Scientist: The target is the zinc finger Ogr/Delta-type domain-containing protein from Bacillota.

Target sequence: MRKNKKKGNNPSKMRCPYCGAPMILRSADGIYKDNSQHNTLYVCRNYPECDTYVRTRPGTAQPLGTPANRELRALRIQAHRCFDAIHQNGYMTKRDAYVWLAALLQAPQSQAHIGFLSEYSCRKVIDESTRMLQQYAQRAAIRSSKEALS

Starting binder: DEELSNMLMVMFLVLSPKERNLVFGYLFLVKESDDKELIEKTKEKALSKIDKAAKKFLKKLEESGNEEADMIASMYKKPLKEFKKALKEASQ

Computed backbone of the complex, before any changes:
Amino acid sequence: MRKNKKKGNNPSKMRCPYCGAPMILRSADGIYKDNSQHNTLYVCRNYPECDTYVRTRPGTAQPLGTPANRELRALRIQAHRCFDAIHQNGYMTKRDAYVWLAALLQAPQSQAHIGFLSEYSCRKVIDESTRMLQQYAQRAAIRSSKEALS
Amino acid sequence: DEELSNMLMVMFLVLSPKERNLVFGYLFLVKESDDKELIEKTKEKALSKIDKAAKKFLKKLEESGNEEADMIASMYKKPLKEFKKALKEASQ
Repeated sequence: MRKNKKKGNNPSKMRCPYCGAPMILRSADGIYKDNSQHNTLYVCRNYPECDTYVRTRPGTAQPLGTPANRELRALRIQAHRCFDAIHQNGYMTKRDAYVWLAALLQAPQSQAHIGFLSEYSCRKVIDESTRMLQQYAQRAAIRSSKEALS
Repeated sequence: DEELSNMLMVMFLVLSPKERNLVFGYLFLVKESDDKELIEKTKEKALSKIDKAAKKFLKKLEESGNEEADMIASMYKKPLKEFKKALKEASQ
């Protein structure tokens, strides 16, 4: 009954990719400012000096991504916000935006999850989303400026 | 370029479409108009709206109290400061 979670690559054996210490499953209390939702994390044993963690799926011990330090967590947040802005501003439908994301990452759509992205892939998403937003900003700037002068 | 990226972060991730259009209009006038009075009036309006938008954005994040909101707030403090500075300097 306990056997499946003790094999080599199970989450209870997960190691920090930055310092090599074990990742410890624990409550997010004391890490999240507000943990009223009772989140749990895999946290580097060397926390807080090594600030690496990853969230679990609510009610399970399944990690919802790969362990990330503060810098990578910030990149993932920024990548997600830049990408979301594409369909939130109506430049693409949400469906088309996810097809575009999958193509950009050279991955099947089912595997194109920002929570698993490396620093390199996050920067690629940020750069390409930003480039698209910039192209649309230039068009909007010309239109708005002509209206202001008319 | 870090300065351009910071401008786009504020334009598309903090400002509303109406606020974005006000900034676009100001920058167009700086580039294409010689009406200094209109430029200054539009500058004052844009900076005032940006100050209000920035305060509202940061306050809302601080009130939520979760780790994601705290990280977003910290990511945007410098870009917001640099954005205002760039708008002030655009007409000088």

All structures and outcomes here are computed rather than measured.

The first round is R20T/N21Y/M75L. Binder R20 hydrogen-bonds to target N89, N21 grazes target S144, and M75 rests on target I77 and Q78. Is predicted binding increased, decreased or unchanged?

Colleague: Decreased, so the starting design remains the parent. The variant cannot be placed reliably on the target. Threonine may be too short to replace arginine's hydrogen bond, but the three changes cannot be separated.

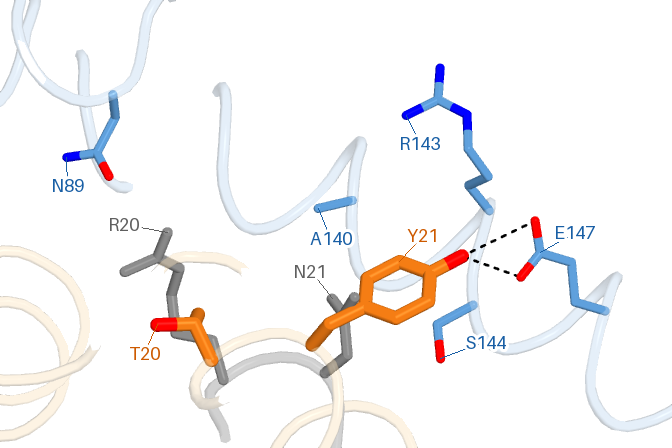
N21Y and R20T near target N89, S144 and E147, with old side chains gray, new ones orange and target residues blue. Here and below, any dashes link polar atoms that lie close in one sampled model; a bond that most other predictions lack is treated as absent in the text.

Scientist: In F28V/E67D, binder F28 lies against target S145 and L149, while loop residue E67 hydrogen-bonds to target Y53 and forms a salt bridge with R73. Might this variant bind more poorly?

Colleague: No, it is predicted to bind better and becomes the parent. V28 only brushes S145. D67 keeps the bridge and adds a backbone hydrogen bond with target R70, which also pairs with binder D70. The shorter acid may seat the loop better among these arginines, though either change could be responsible.

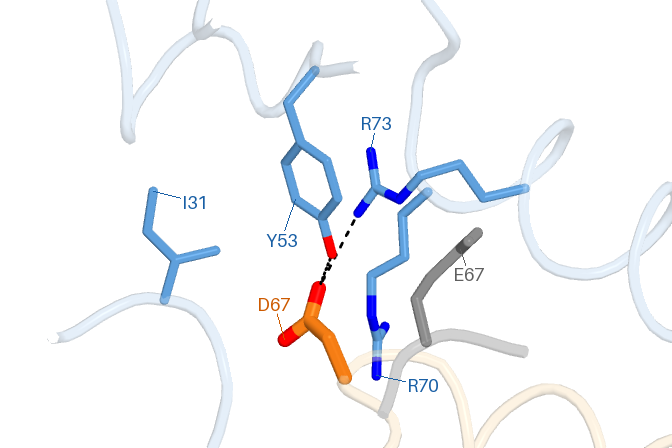
E67D near target Y53, R70 and R73, with the old binder laid onto the new pose.

Scientist: Next is E68H/D70F, in helix 4. Binder E68 pairs with target R73 and touches A74 and I77; D70 pairs with target R70. How does binding shift, if at all?

Colleague: Sharply downward in the prediction, with no dependable bound arrangement. Removing two negative charges probably leaves those arginines short of partners.

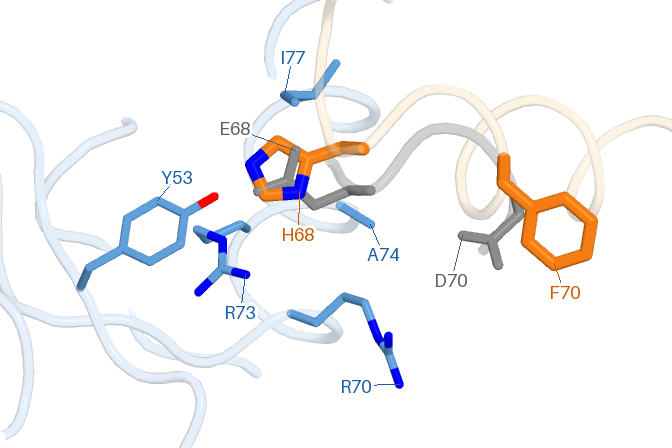
E68H and D70F near target R70, R73, A74 and I77.

Scientist: Binder L4 touches target Q134, and M71 sits against target R70, E71 and A74. Would you expect L4S/M71Y to help engagement?

Colleague: No, it should hinder it. S4 loses contact. Y71 keeps the same neighbours, but binder D67 and D70 lose their bonds to target R70. The bulky ring may displace that region, or the loss of leucine may matter.

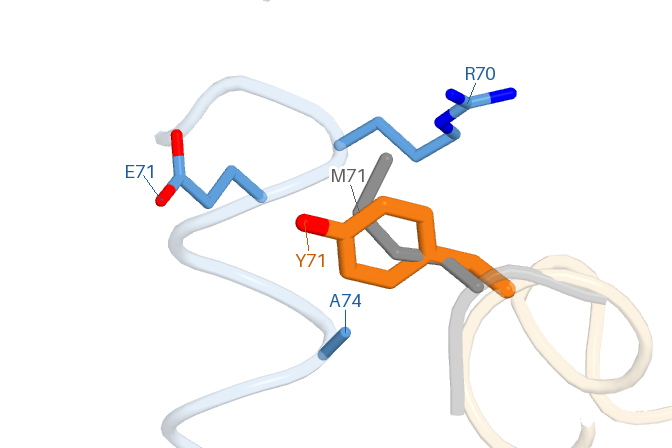
M71Y beside target R70, E71 and A74.

Scientist: In helix 1, binder L8 meets target T130 and Q134, and F12 meets target L133 and A137. Is L8E/F12V a gain-of-binding variant?

Colleague: No, a large loss is predicted, and its placement is uncertain. Adding a charge and removing a ring probably spoils a largely hydrophobic contact.

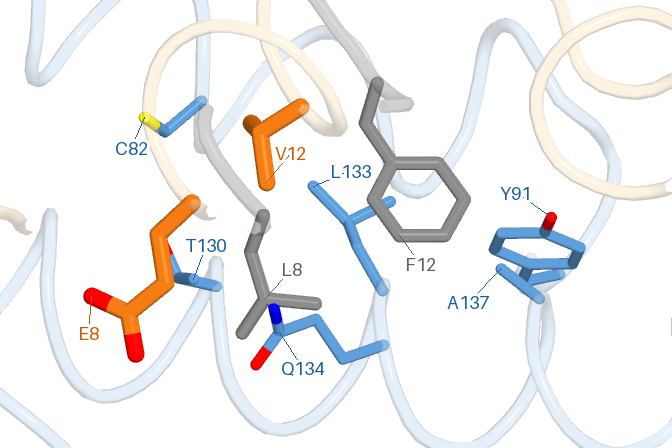
F12V and L8E near target Y91, T130, L133, Q134 and A137.

Scientist: F12L/L13Q/Y76F changes binder F12 again, along with L13, which touches target C82, and Y76, which hydrogen-bonds to target Q78. How would you classify the effect?

Colleague: Predicted binding is greatly decreased, and no convincing complex emerges. The variant gives up a ring, a nonpolar side chain and a hydrogen-bonding hydroxyl, any of which could matter.

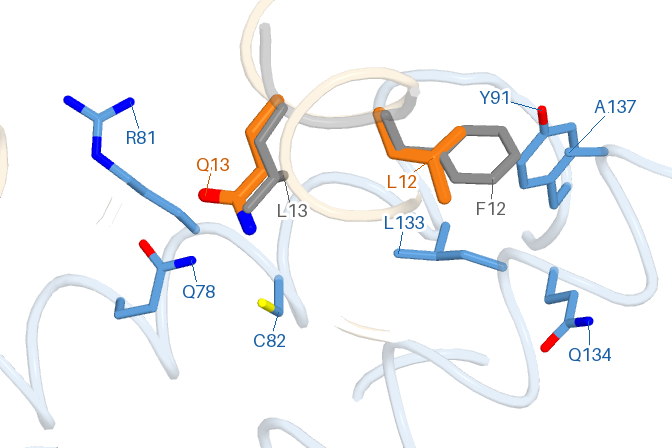
F12L and L13Q near target R81, C82, Y91, L133 and A137.

Scientist: L8I/F12Y/K88E changes binder L8, by target T130 and Q134, and F12, by target L133 and A137. Binder K88 makes no lasting contact. Might binding be poorer?

Colleague: No, it should be better, and this becomes the parent. I8 adds target L133. Y12 keeps its neighbours, reaches target N89 and Y91, and hydrogen-bonds to Y91. E88 stays clear. Preserving the nonpolar contacts while adding a hydroxyl plausibly helps, although no change is isolated.

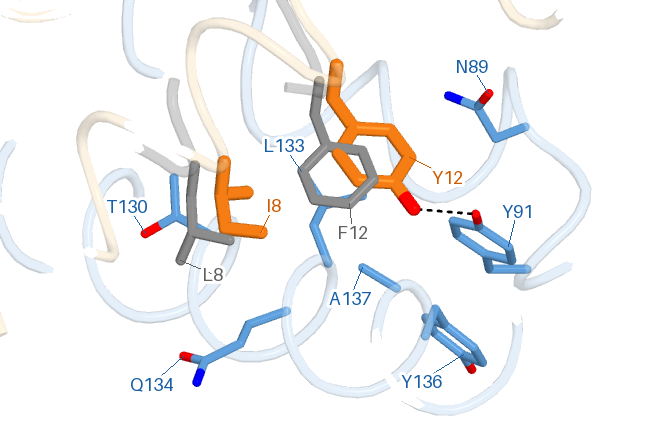
F12Y and L8I near target N89, Y91, T130, L133, Q134 and A137.

Scientist: Binder L13 touches target R81 and C82, with a backbone hydrogen bond to R81. F24, in helix 2, covers target A140 and A141. Does binding shift with L13F/F24D?

Colleague: The modelled shift is steeply downward. F13 touches R81 and C82 and reaches target A85, but D24 disengages and binder Y12 loses target A137. Alanines offer an acid no charged partner, so F24D is a reasonable suspect.

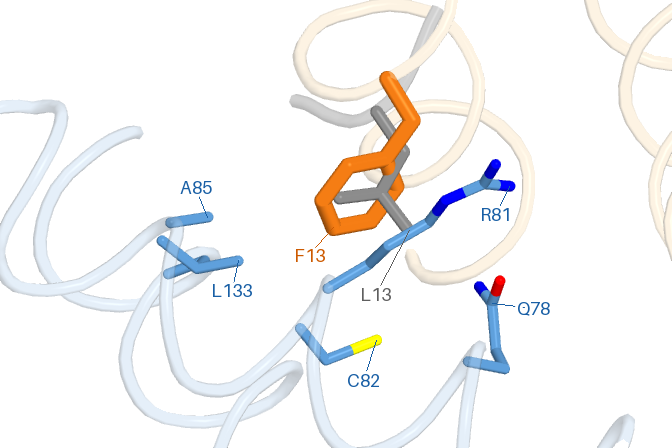
L13F near target R81, C82 and A85.

Scientist: L13M/E32K/D67V alters that same binder L13, plus E32, which skims target S145 and L149, and D67, bonded to target R70 and R73. Would it help engagement?

Colleague: No, it is expected to hinder it severely, and the binder's position becomes unclear. Valine cannot form D67's salt bridge, and both E32K and D67V make the binder less negative, which may suit this arginine-rich target poorly.

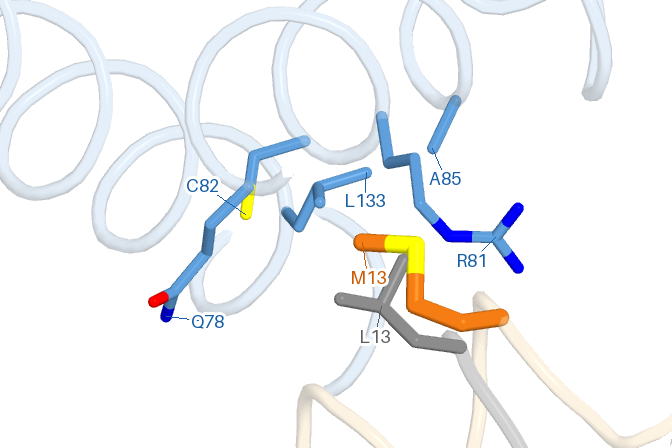
L13M near target R81, C82 and A85.

Scientist: Binder L4 contacts target Q134, and R20 hydrogen-bonds to target N89. Should L4Q/R20V count as gaining binding?

Colleague: No, it loses binding in the prediction. Q4 lets go and V20 hardly reaches N89. Binder E62 gains a salt bridge to target K33, but binder D70 loses its bridge to target R70. Valine's inability to replace the hydrogen bond may contribute.

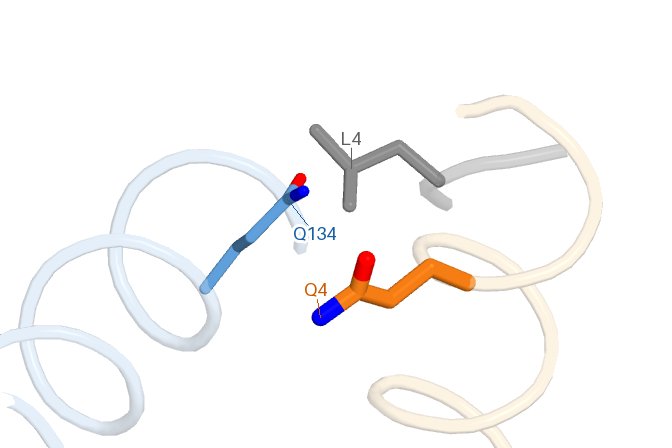
L4Q near target Q134.

Scientist: Now Y26V/M71I. Binder Y26 has no persistent target contact, and M71 lies against target R70, E71 and A74. Increased, decreased or unchanged?

Colleague: Predicted binding is increased, and both changes enter the parent. V26 stays off the target and I71 has the same neighbours, so the contacts don't explain the gain. The less flexible isoleucine might fit better, or V26 might act through the binder's fold.

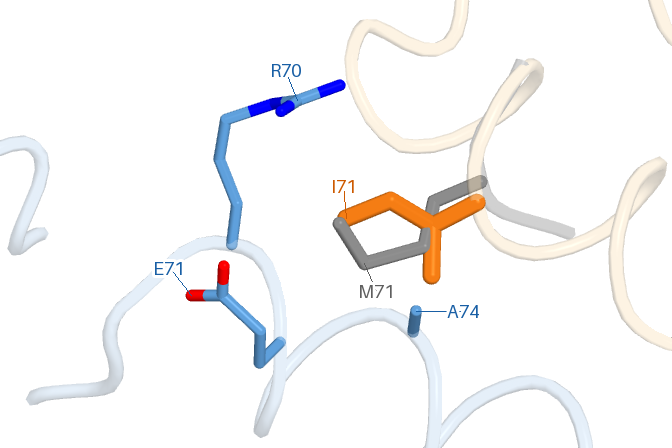
M71I beside target R70, E71 and A74.

Scientist: Binder L4 touches target Q134, I8 touches target T130, L133 and Q134, and Y12 spans target N89, Y91, L133 and A137. Might L4P/I8L/Y12S bind more poorly?

Colleague: Yes, much poorer binding is expected. P4 detaches, L8 moves to target Q134 and Q138, and S12 retains only L133. Binder L13 also loses target R81. Serine probably cannot fill the ring's space, and proline may distort helix 1.

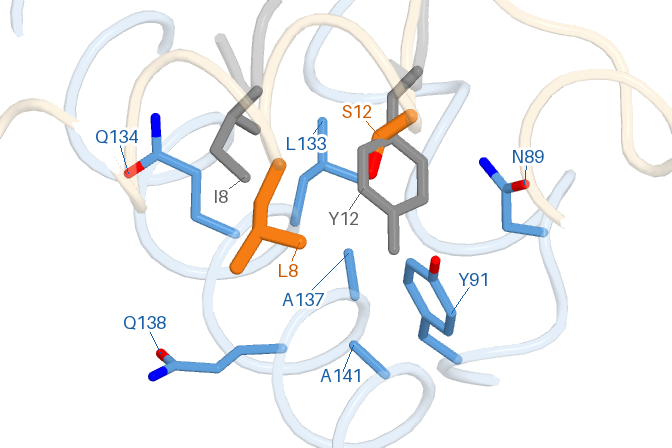
Y12S and I8L near target N89, Y91, L133, Q134, A137 and Q138.

Scientist: For L13A/F24H/D67F, binder L13 adjoins target R81 and C82, F24 covers target A137, A140 and A141, and D67 bonds to target Y53, R70 and R73. Which way does binding move, if any?

Colleague: Far downward, by prediction, with no trustworthy placement. Shrinking one nonpolar side chain, making another more polar and removing an acid probably weakens three patches together.

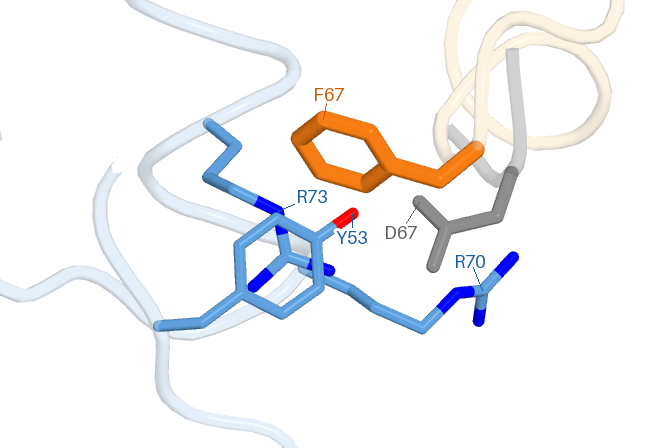
D67F near target Y53, R70 and R73, with the variant laid onto the earlier design's pose.

Scientist: Neither binder K55, in helix 3, nor L80, in helix 4, holds a contact with the target. Would K55E/L80I help engagement?

Colleague: No, it should hinder it. Both new residues stay off the target, and binder E32 even gains a hydrogen bond to target S145. The contacts leave this unexplained; the binder's own packing may be affected.

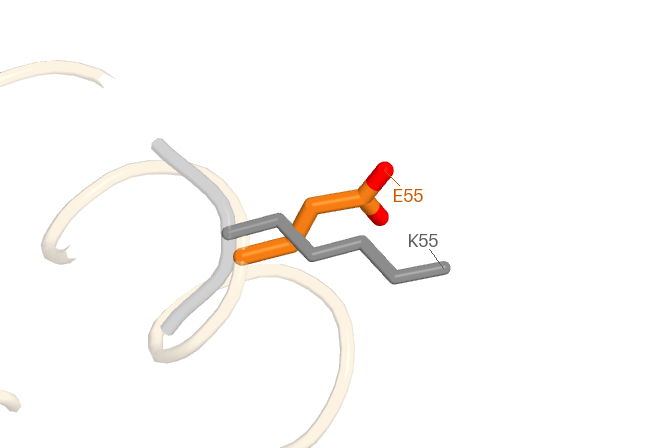
K55E, with no target residue close enough to draw.

Scientist: Binder L13 lies by target R81 and C82, and I71 by target R70, E71 and A74. Does L13N/I71M gain binding?

Colleague: No, a loss is predicted. N13 touches R81 but loses C82 and the backbone hydrogen bond, and binder F57 leaves R81 too. M71 keeps the same neighbours. Asparagine may be too polar here, though restoring methionine could also cost something.

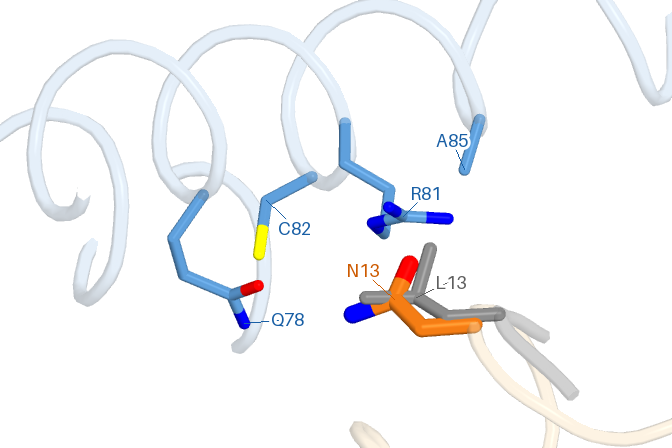
L13N near target R81, C82 and A85.

Scientist: Binder F24 covers target A137, A140 and A141. E68 pairs with target R73 and touches R70, A74 and I77. How would you classify F24V/E68Q?

Colleague: Computed binding is strongly decreased. V24 loses contact, apparently too short to reach the alanines. Q68 still touches A74 and I77 but exchanges the salt bridge with R73 for a hydrogen bond, which is probably weaker.

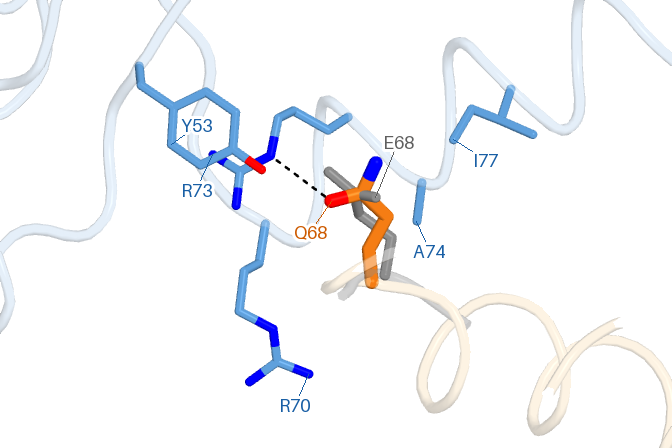
E68Q near target R70, R73, A74 and I77.

Scientist: L13F/D67E/D70Y changes binder L13, at target R81 and C82; D67, bonded to target Y53, R70 and R73; and D70, paired with R70. Might binding be poorer?

Colleague: Yes, it is expected to be far poorer, with no reliable bound structure. The starting design accommodated E67, so suspicion falls more on losing D70's charge or enlarging L13.

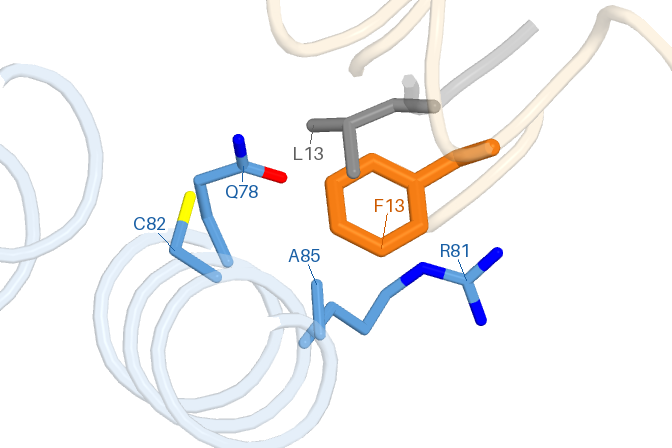
L13F near target Q78, R81, C82 and A85.

Scientist: Binder N66, in the loop, has no stable target contact, while I71 meets target R70, E71 and A74. How does N66F/I71L shift binding?

Colleague: Predicted binding hardly shifts, so the parent stays. F66 reaches target I77, and L71 keeps the same neighbours. Leucine may be an adequate substitute, unless the two changes offset each other.

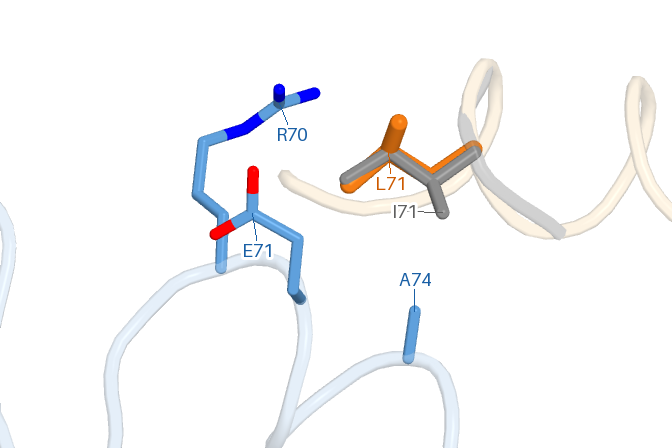
I71L beside target R70, E71 and A74.

Scientist: Which design is best overall?

Colleague: The one carrying L8I/F12Y/Y26V/F28V/E67D/M71I/K88E. It is predicted to bind far better than the start, with a confidently modelled interface.

Final binder: DEELSNMIMVMYLVLSPKERNLVFGVLVLVKESDDKELIEKTKEKALSKIDKAAKKFLKKLEESGNDEADIIASMYKKPLKEFKKALEEASQ

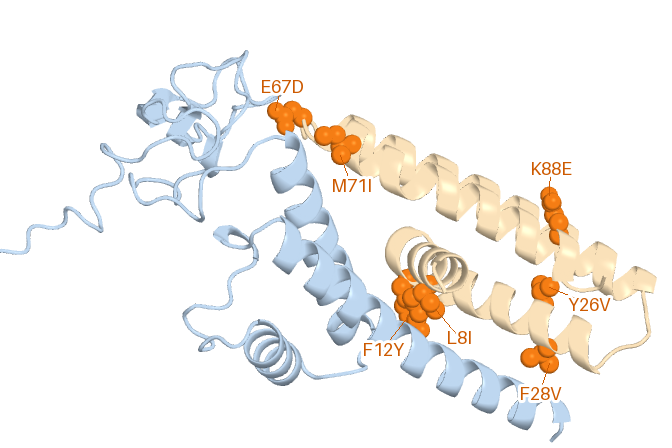
The final complex, with the target pale blue, the binder pale orange and side chains that differ from the start as orange spheres.

Scientist: What does this target want from a binder?

Colleague: Since the changes came in groups, individual preferences are inferences. The predictions favor nonpolar side chains on binder helix 1: leucine at 4, isoleucine at 8 and leucine at 13, facing target Q134, L133 and C82 respectively. Position 12 suits an aromatic ring, especially tyrosine bonding to target Y91. On helix 2, they favor F24 over the target's alanines and R20 reaching target N89.

They also favor acids at binder 67, 68 and 70, facing target R70 and R73. Binder 71 suits an aliphatic residue such as isoleucine, while I72, M75 and Y76 line the target helix from A74 to Q78, with Y76 hydrogen-bonding to Q78.

The predictions argue against removing those acids, shrinking the rings at binder 12 and 24, replacing L13, or putting charges on the nonpolar patches. Even positions away from the target cannot be assumed free to change.